Nanobody variants against a SunI-like PH domain

This site posed a problem of mixed chemistry: exposed aromatic rings, which favor burial, lay beside polar and charged groups, which are costly to bury without a partner. The target was the sublancin immunity protein SunI-like PH domain-containing protein from Bacillaceae, possibly a single domain of it. All structures and changes in binding described here came from a computer model, and none was measured.

Target sequence: MFEVRVKHTGRTIKIRWQFFKVDIPAEDILDIYQDETYGGGPADAVRIGFPSATTDRIVMKTTKETYILFTTSPATILATLRK

Starting nanobody: QVQLQESGGGLVQAGGSLRLSCAASGNTISNYLVGWYRQAPGKERELVASILGDGSTYYADSVKGRFTISRDNAKNTVYLQMNSLKPEDTAVYYCAAVRVRRRGNDYYPVGDYAYWGQGTQVTVSS

Modelled complex:
Amino acid sequence: MFEVRVKHTGRTIKIRWQFFKVDIPAEDILDIYQDETYGGGPADAVRIGFPSATTDRIVMKTTKETYILFTTSPATILATLRK
Amino acid sequence: QVQLQESGGGLVQAGGSLRLSCAASGNTISNYLVGWYRQAPGKERELVASILGDGSTYYADSVKGRFTISRDNAKNTVYLQMNSLKPEDTAVYYCAAVRVRRRGNDYYPVGDYAYWGQGTQVTVSS
């Protein structure tokens, strides 16, 4: 499985990629957007997924961490995250 | 920065075995999530197996029980042992590395881009 998988259970956002598992309380989410500038994110952001020329970047700012998701299906991921 | 070079590909009969090597230079492989990926003609590149510096491994379902990824830190090399090969395993095999950083007892990917080898052809005849 090459793609990042995201599930929203109402209370928790679950992110899975290979053996990486990240669970984020939905109440911790501060902002979610696709990074259209390609200027990168904070150097210490947790990056999940395989960075390539064909992946888009979705930034999730939370109360604890900034996450950057690499995906070829950004609209699907955004719709899931914004439930 | 890391440079990767694959070797060990070739032609093999179904049921046979091959061992691929991914030799790394420019940095220690313990700083990277290193994986094997493959691409058959007309298909998208797919993950085969990956390994972290602590020895943790992940396998695609299609290769579990047949393939083993391993590392030799002294040689800065990652291996893919491929047993019970099938014609469906025919592809160009690539190794790739993504930078990781340790936070507590866990590793997290932190790189903005992956480093790739040039690929090695594996052909499994029936």
């Amino acid at each position: 499985m090459f793609e990042v998988r995201v599930k929203h259970t109402g209370r928790t956002i679950k992110i899975r990629w290979q053996f990486f598992k990240v669970d984020i309380p939905a109440e911790d989410i501060l902002d979610i957007y696709q990074d259209e500038t390609y200027g990168g994110g904070p150097a210490d952001a947790v990056r999940i997924g395989f960075p390539s020329a064909t992946t888009d970047r979705i930034v999730m700012k939370t109360t604890k961490e900034t996450y950057i998701l690499f995906t070829t299906s950004p609209a699907t991921i955004l719709a899931t995250l914004r439930k | 920065q890391v440079q990767l070079q694959e070797s060990g590909g070739g032609l093999v009969q179904a049921g046979g075995s091959l061992r691929l090597s991914c030799a790394a230079s420019g940095n220690t492989i313990s700083n990277y999530l290193v994986g094997w990926y493959r691409q058959a003609p007309g298909k998208e590149r797919e993950l085969v197996a990956s390994i972290l510096g602590d020895g943790s491994t992940y396998y695609a379902d299609s290769v579990k029980g047949r393939f083993t990824i391993s590392r030799d830190n002294a040689k800065n090399t990652v291996y893919l042992q491929m047993n019970s090969l099938k014609p469906e395993d025919t592809a160009v095999y690539y190794c790739a590395a993504v930078r990781v950083r340790r936070r507590g007892n866990d590793y997290y990917p932190v790189g903005d881009y992956a480093y790739w080898g040039q690929g090695t052809q594996v052909t499994v005849s029936s």

Numbering ran sequentially along each chain, without an antibody scheme. Each variant was made from the best design so far, initially the starting nanobody, and compared with it.

The first variant had asparagine in place of Leu33, a CDR1 residue that rested against the target's Trp17 and Phe20. Carrying this mutation, the binder was predicted to be impaired in binding. No reliable bound structure emerged, but a polar amide probably suited these rings less well than leucine.

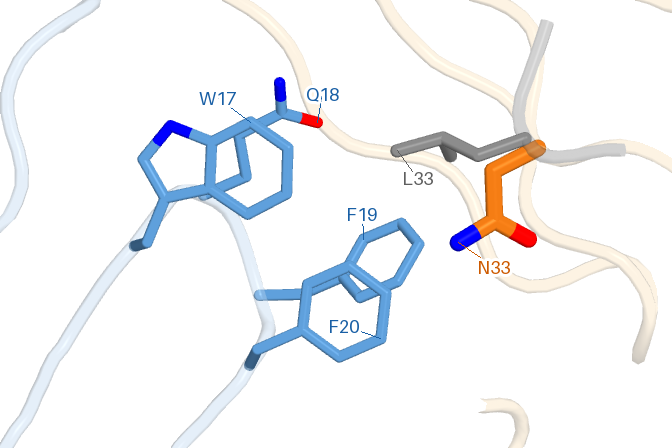
Asparagine in place of Leu33, overlaid on the earlier pose near the target's Trp17, Gln18, Phe19 and Phe20, with the old side chain gray, the new one orange and target residues blue. Only one of the repeated predictions is pictured each time, with dashes for its possible hydrogen bonds; a bond that most other predictions lack is treated as absent in the text.

In CDR2, glutamate was tried in place of Leu52, which lay against the target's Phe19. After this mutation, the binder was predicted to bind more loosely. The model could not place it with confidence, and a charge beside a phenyl ring was plausibly a poor exchange for a hydrophobic contact.

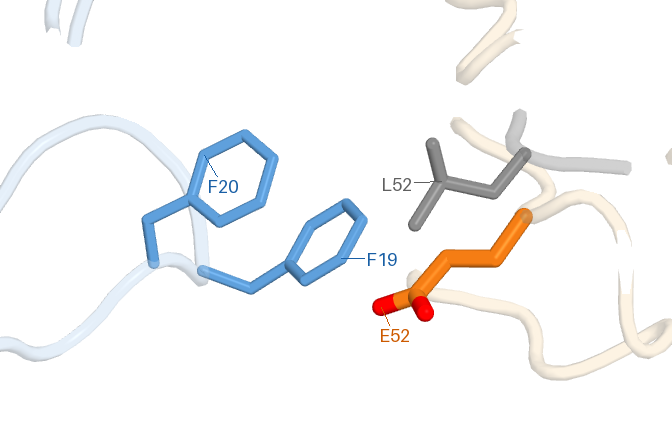
Glutamate in place of Leu52, near the target's Phe19 and Phe20.

Alanine went in place of CDR2's Ser50, which hydrogen-bonded to the target's Gln18. With alanine, the binder was expected to hold the target less avidly. Its pose was uncertain, but the missing hydroxyl offered a likely explanation.

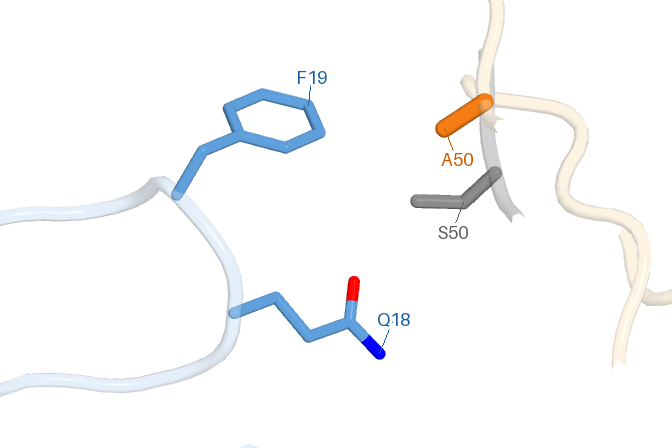
Alanine in place of Ser50, near the target's Gln18 and Phe19.

Another variant had tyrosine in place of Asp112, a CDR3 residue that formed salt bridges with the target's Arg47 and Arg57. Carrying tyrosine, the binder was about unchanged in predicted binding. The new residue lay against Arg47 and hydrogen-bonded to it, perhaps offsetting the lost charge pairing. Aspartate was retained.

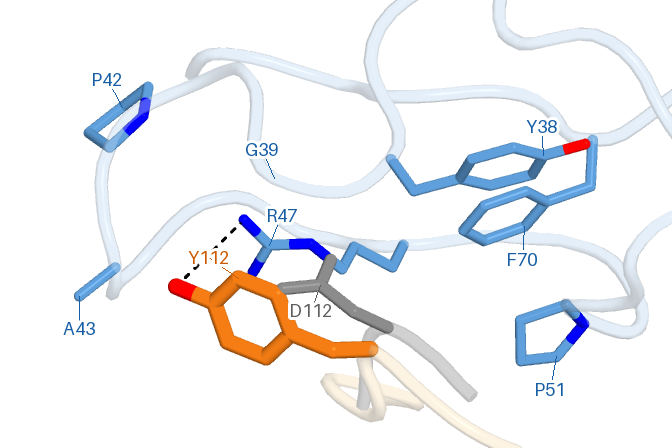
Tyrosine in place of Asp112, with the target's Arg47, Pro51 and Phe70 among the residues drawn.

Glutamine was put in place of Tyr58, which reached from CDR2 to the target's Gln18 and Phe19. After this mutation, the binder was predicted to bind tighter, and it became the best design so far. Glutamine kept both contacts, while the binder's Ser56 met Phe19 and its Asp112 lost the salt bridge to the target's Arg57. The slimmer side chain may have let CDR2 settle closer.

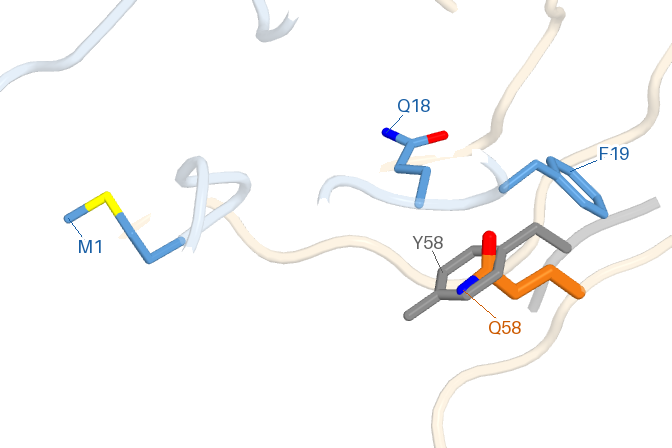
Glutamine in place of Tyr58, near the target's Met1, Gln18 and Phe19.

Isoleucine was then tried in place of the binder's Leu33, which now touched the target's Trp17, Phe19 and Phe20. With isoleucine, the binder was expected to bind far less avidly, and no dependable pose was found. Since the two residues are similarly hydrophobic, shape probably mattered here too: isoleucine branches closer to the backbone.

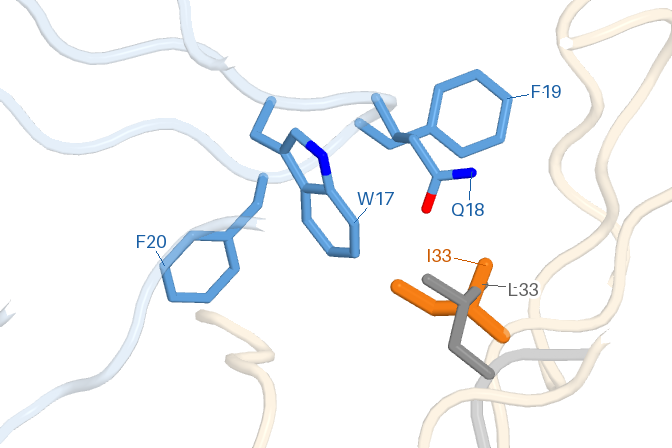
Isoleucine in place of Leu33, near the target's Trp17, Gln18, Phe19 and Phe20.

Lysine went in place of the binder's Ser50, still hydrogen-bonded to the target's Gln18. Carrying lysine, the binder was severely impaired in predicted binding. The complex could not be modelled reliably, but a long, charged side chain probably did not fit where a small hydroxyl had served.

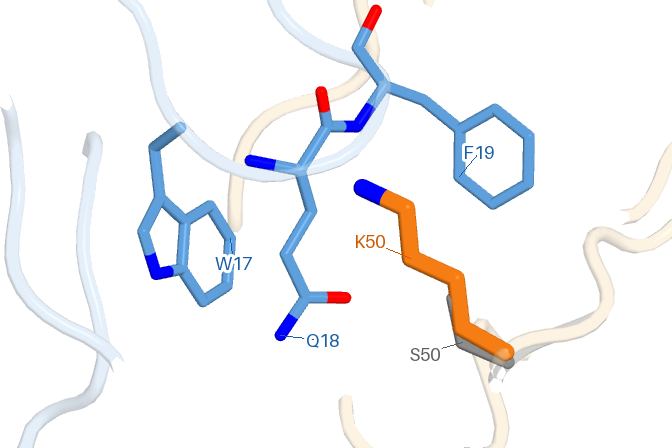
Lysine in place of Ser50, overlaid on the earlier pose near the target's Trp17, Gln18 and Phe19.

The next variant had methionine in place of the binder's Leu52, a contact of the target's Phe19. After this mutation, the binder was predicted to bind more loosely. Methionine lay against the target's Phe20 instead, and the binder's Ser56 also left Phe19. Together with the glutamate result, this suggested that covering Phe19 was what mattered at this position.

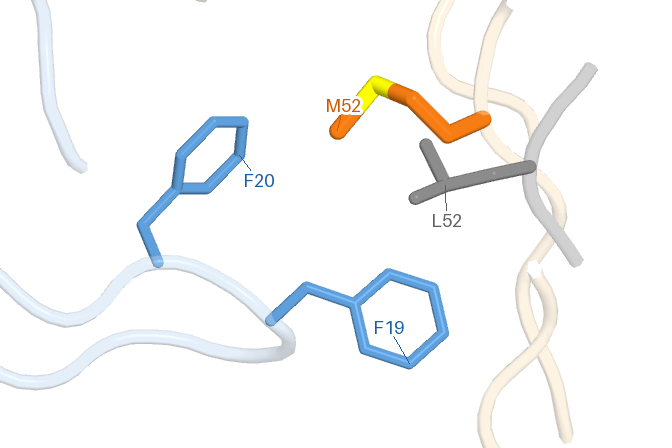
Methionine in place of Leu52, near the target's Phe19 and Phe20.

In CDR3, alanine was tried in place of Gly111, which only grazed the target's Arg47, Pro51 and Phe70. With alanine, the binder was expected to bind about as avidly as before. The methyl group made little contact, which may explain the neutral result. Elsewhere, the binder's Gln58 gained a hydrogen bond, Val98 a hydrophobic contact and Asp112 a salt bridge, to no evident benefit. Glycine stayed.

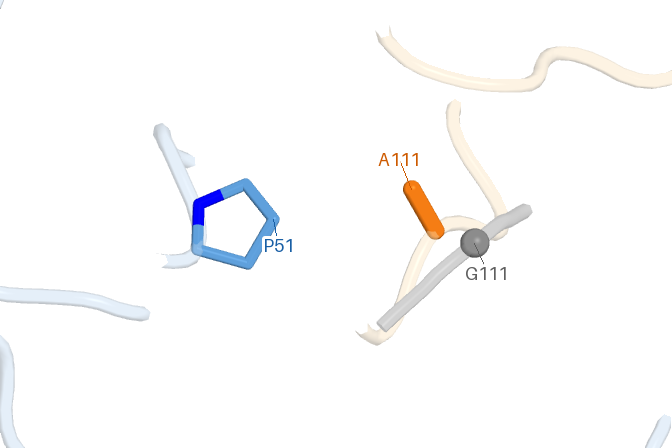
Alanine in place of Gly111, near the target's Pro51.

One variant combined phenylalanine in place of Leu52, leucine in place of Thr57 and threonine in place of Ala96. In CDR2, Leu52 lay against the target's Phe19 and Thr57 brushed it, while Ala96 in CDR3 brushed the target's Phe50. Carrying all three, the binder was predicted to be badly impaired in binding. It had no trustworthy pose. Added bulk may have crowded the interface, but no single mutation could be blamed.

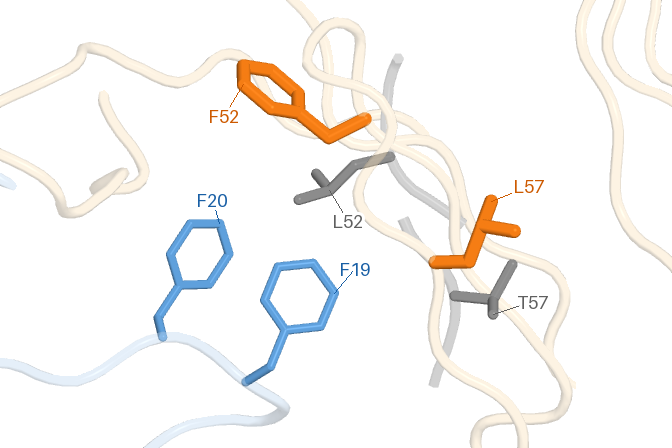
Phenylalanine in place of Leu52 and leucine in place of Thr57, near the target's Phe19 and Phe20.

Glycine was put in place of the binder's Leu33, removing the side chain that met the target's Trp17, Phe19 and Phe20. After this mutation, the binder was predicted to bind much more loosely, with no convincing placement on the target. Taken with asparagine and isoleucine, this suggested that the rings favored both the hydrophobic bulk and the shape of leucine.

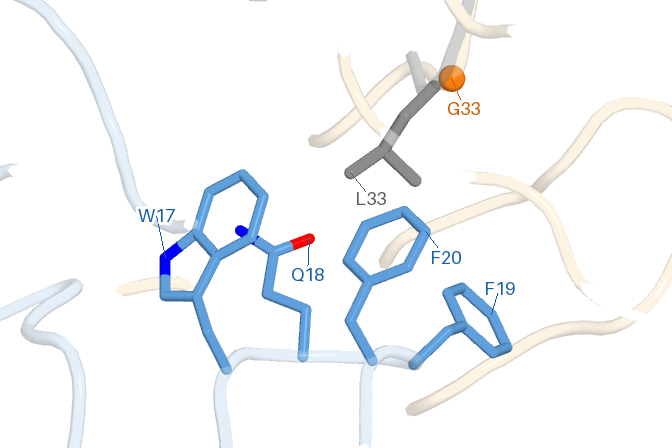
Glycine in place of Leu33, overlaid on the earlier pose near the target's Trp17, Gln18, Phe19 and Phe20.

Another combination had glycine in place of CDR2's Ser56 and, in CDR3, threonine in place of Tyr108 and glutamate in place of Tyr113. Ser56 had touched the target's Phe19, Tyr108 its Val46 and Tyr113, faintly, its Pro51. With these mutations, the binder was expected to bind more avidly, and all three were carried forward.

Gly56 and Glu113 made only faint contact, whereas Thr108 met the target's Phe20 and hydrogen-bonded to the backbone of its Arg47. Among other shifts, the binder's Arg103 took over the contact with Val46, and its Leu33 and Pro109 left Phe20. A reseated CDR3 may have helped, although no mutation was tested alone.

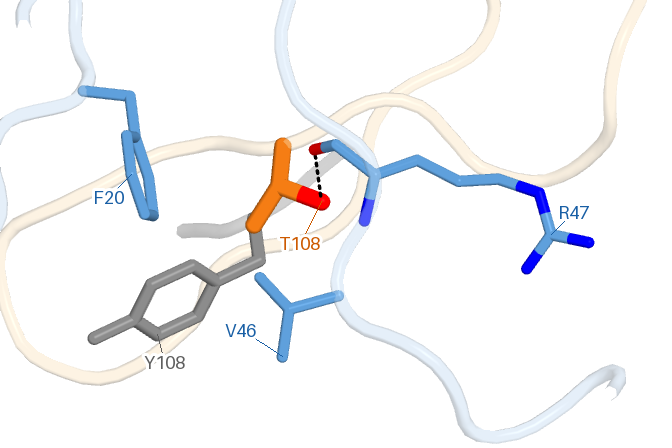
Threonine in place of Tyr108, near the target's Phe20, Val46 and Arg47.

Leucine went in place of Ala114, a CDR3 residue tucked against the target's Phe50 and Pro51. Carrying leucine, the binder was greatly impaired in predicted binding. No credible pose resulted, perhaps because the space held little more than a methyl group.

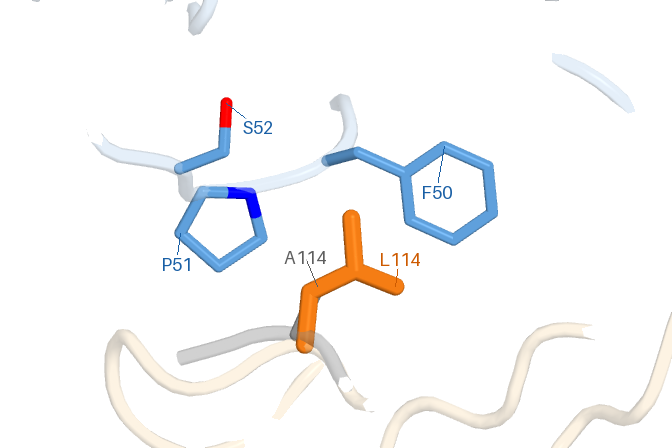
Leucine in place of Ala114, near the target's Phe50, Pro51 and Ser52.

Isoleucine was tried in place of CDR3's Asp106, which now touched the target's Phe20 and hydrogen-bonded to the backbone of its Lys21. After this mutation, the binder was predicted to bind far more loosely, and its position on the target was unresolved. Loss of the polar contact or a change in loop shape could have been responsible.

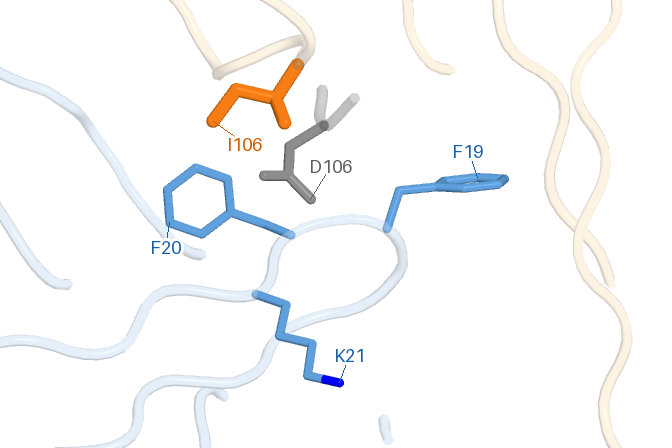
Isoleucine in place of Asp106, near the target's Phe19, Phe20 and Lys21.

Also in CDR3, valine was put in place of Pro109, which lay against the target's Trp17, Arg47 and Pro51. With valine, the binder was expected to bind more avidly, making this the best design so far. Valine kept those contacts, reached the target's Phe20 and hydrogen-bonded through its backbone to Arg47, including to that residue's backbone. The binder's Tyr107 replaced Asp106 against Phe20, among other shifts. A compact hydrophobic side chain on a backbone freed from proline's ring probably fitted better beside the target's strand.

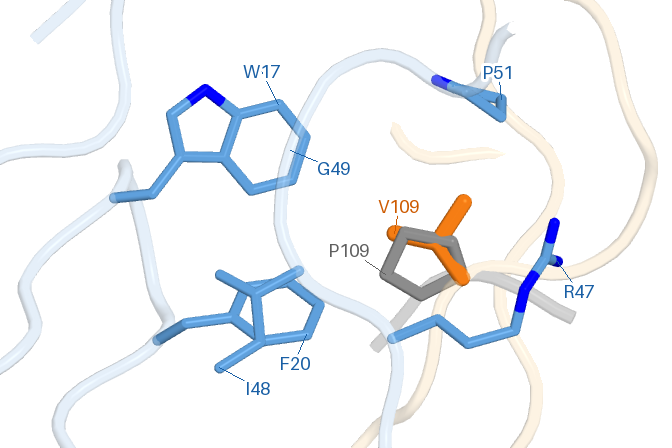
Valine in place of Pro109, near the target's Trp17, Phe20, Arg47, Ile48, Gly49 and Pro51.

Leucine was then tried in place of the binder's Val109, which touched the target's Trp17, Phe20, Arg47 and Pro51. Carrying leucine, the binder was predicted to be impaired in binding. Leucine kept those contacts and the backbone pairing with Arg47, but other hydrogen bonds to Arg47 from the backbone of binder residues 109 and 111 were lost. The longer side chain may have nudged the loop out of place, outweighing contacts gained elsewhere.

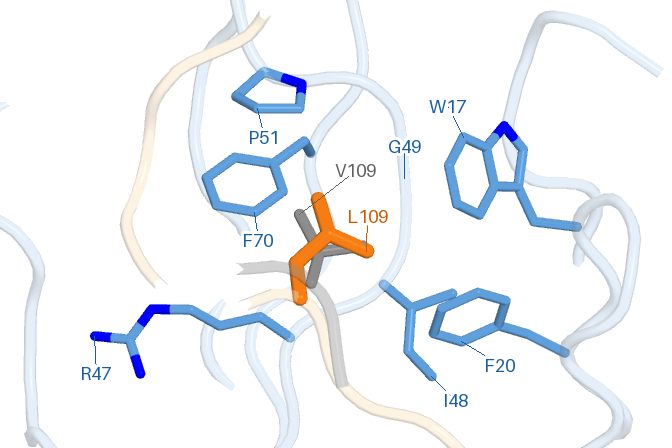
Leucine in place of Val109, with the target's Trp17, Phe20, Arg47 and Pro51 among the residues drawn.

A CDR3 variant combined leucine in place of Val100, alanine in place of Arg103 and serine in place of Tyr107. Val100 had skimmed the target's Phe20 and Tyr107 had rested on it, while Arg103 formed salt bridges with the target's Asp44 and Glu65 and touched its Val46. After these mutations, the binder was predicted to bind much more loosely. No reliable complex was obtained. Losing the charge pairs and the aromatic contact plausibly hurt, but the effects could not be separated.

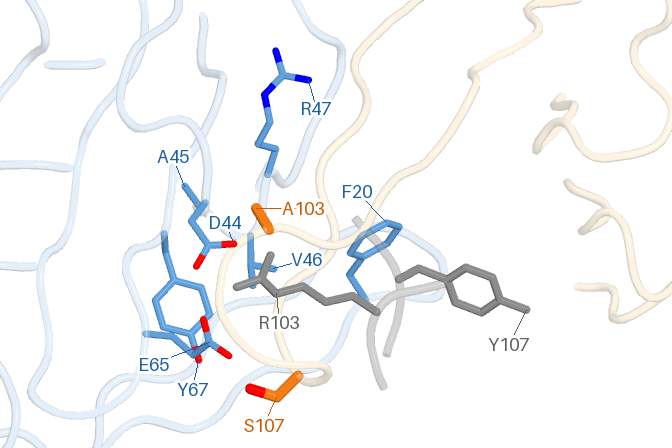
Alanine in place of Arg103 and serine in place of Tyr107, overlaid on the earlier pose, with the target's Phe20, Asp44, Val46 and Glu65 among the residues drawn.

The best design overall carried Gly56, Gln58, Thr108, Val109 and Glu113. It was predicted to bind far better than the starting nanobody, with moderate confidence in its modelled interface.

Final nanobody: QVQLQESGGGLVQAGGSLRLSCAASGNTISNYLVGWYRQAPGKERELVASILGDGGTQYADSVKGRFTISRDNAKNTVYLQMNSLKPEDTAVYYCAAVRVRRRGNDYTVVGDEAYWGQGTQVTVSS

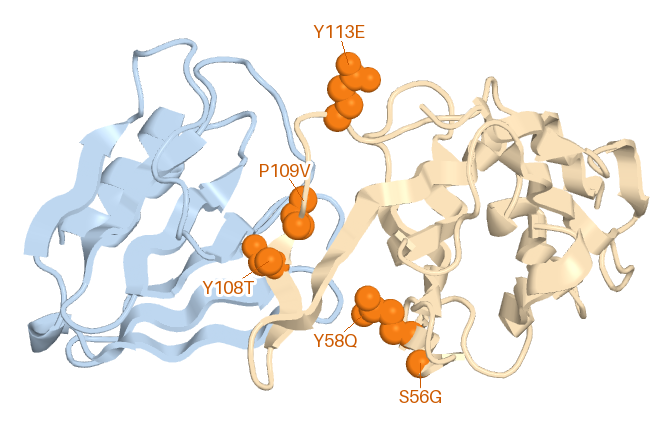
The final complex, with the target pale blue, the binder pale orange and side chains that differ from the start as orange spheres.

Against the target's Trp17 to Phe20 stretch, the predictions favored leucine at binder positions 33 and 52, a small hydroxyl at 50 to meet the target's Gln18, and glutamine over tyrosine at 58. Beside the target's Arg47, they favored a compact valine at binder position 109, with backbone hydrogen bonds, while 112 tolerated aspartate or tyrosine. The target's Phe2 and Phe50 were covered by the framework's Tyr37 and Trp116, which were never varied, and Phe50 also by a small alanine at binder position 114. The binder's Arg103, facing the target's Asp44 and Glu65, and its Tyr107, on Phe20, looked worth keeping, though neither was tested alone. The predictions argued against polar or reshaped side chains at binder positions 33 and 52, losing the hydroxyl at 50, isoleucine at 106, and extra bulk at 109 or 114.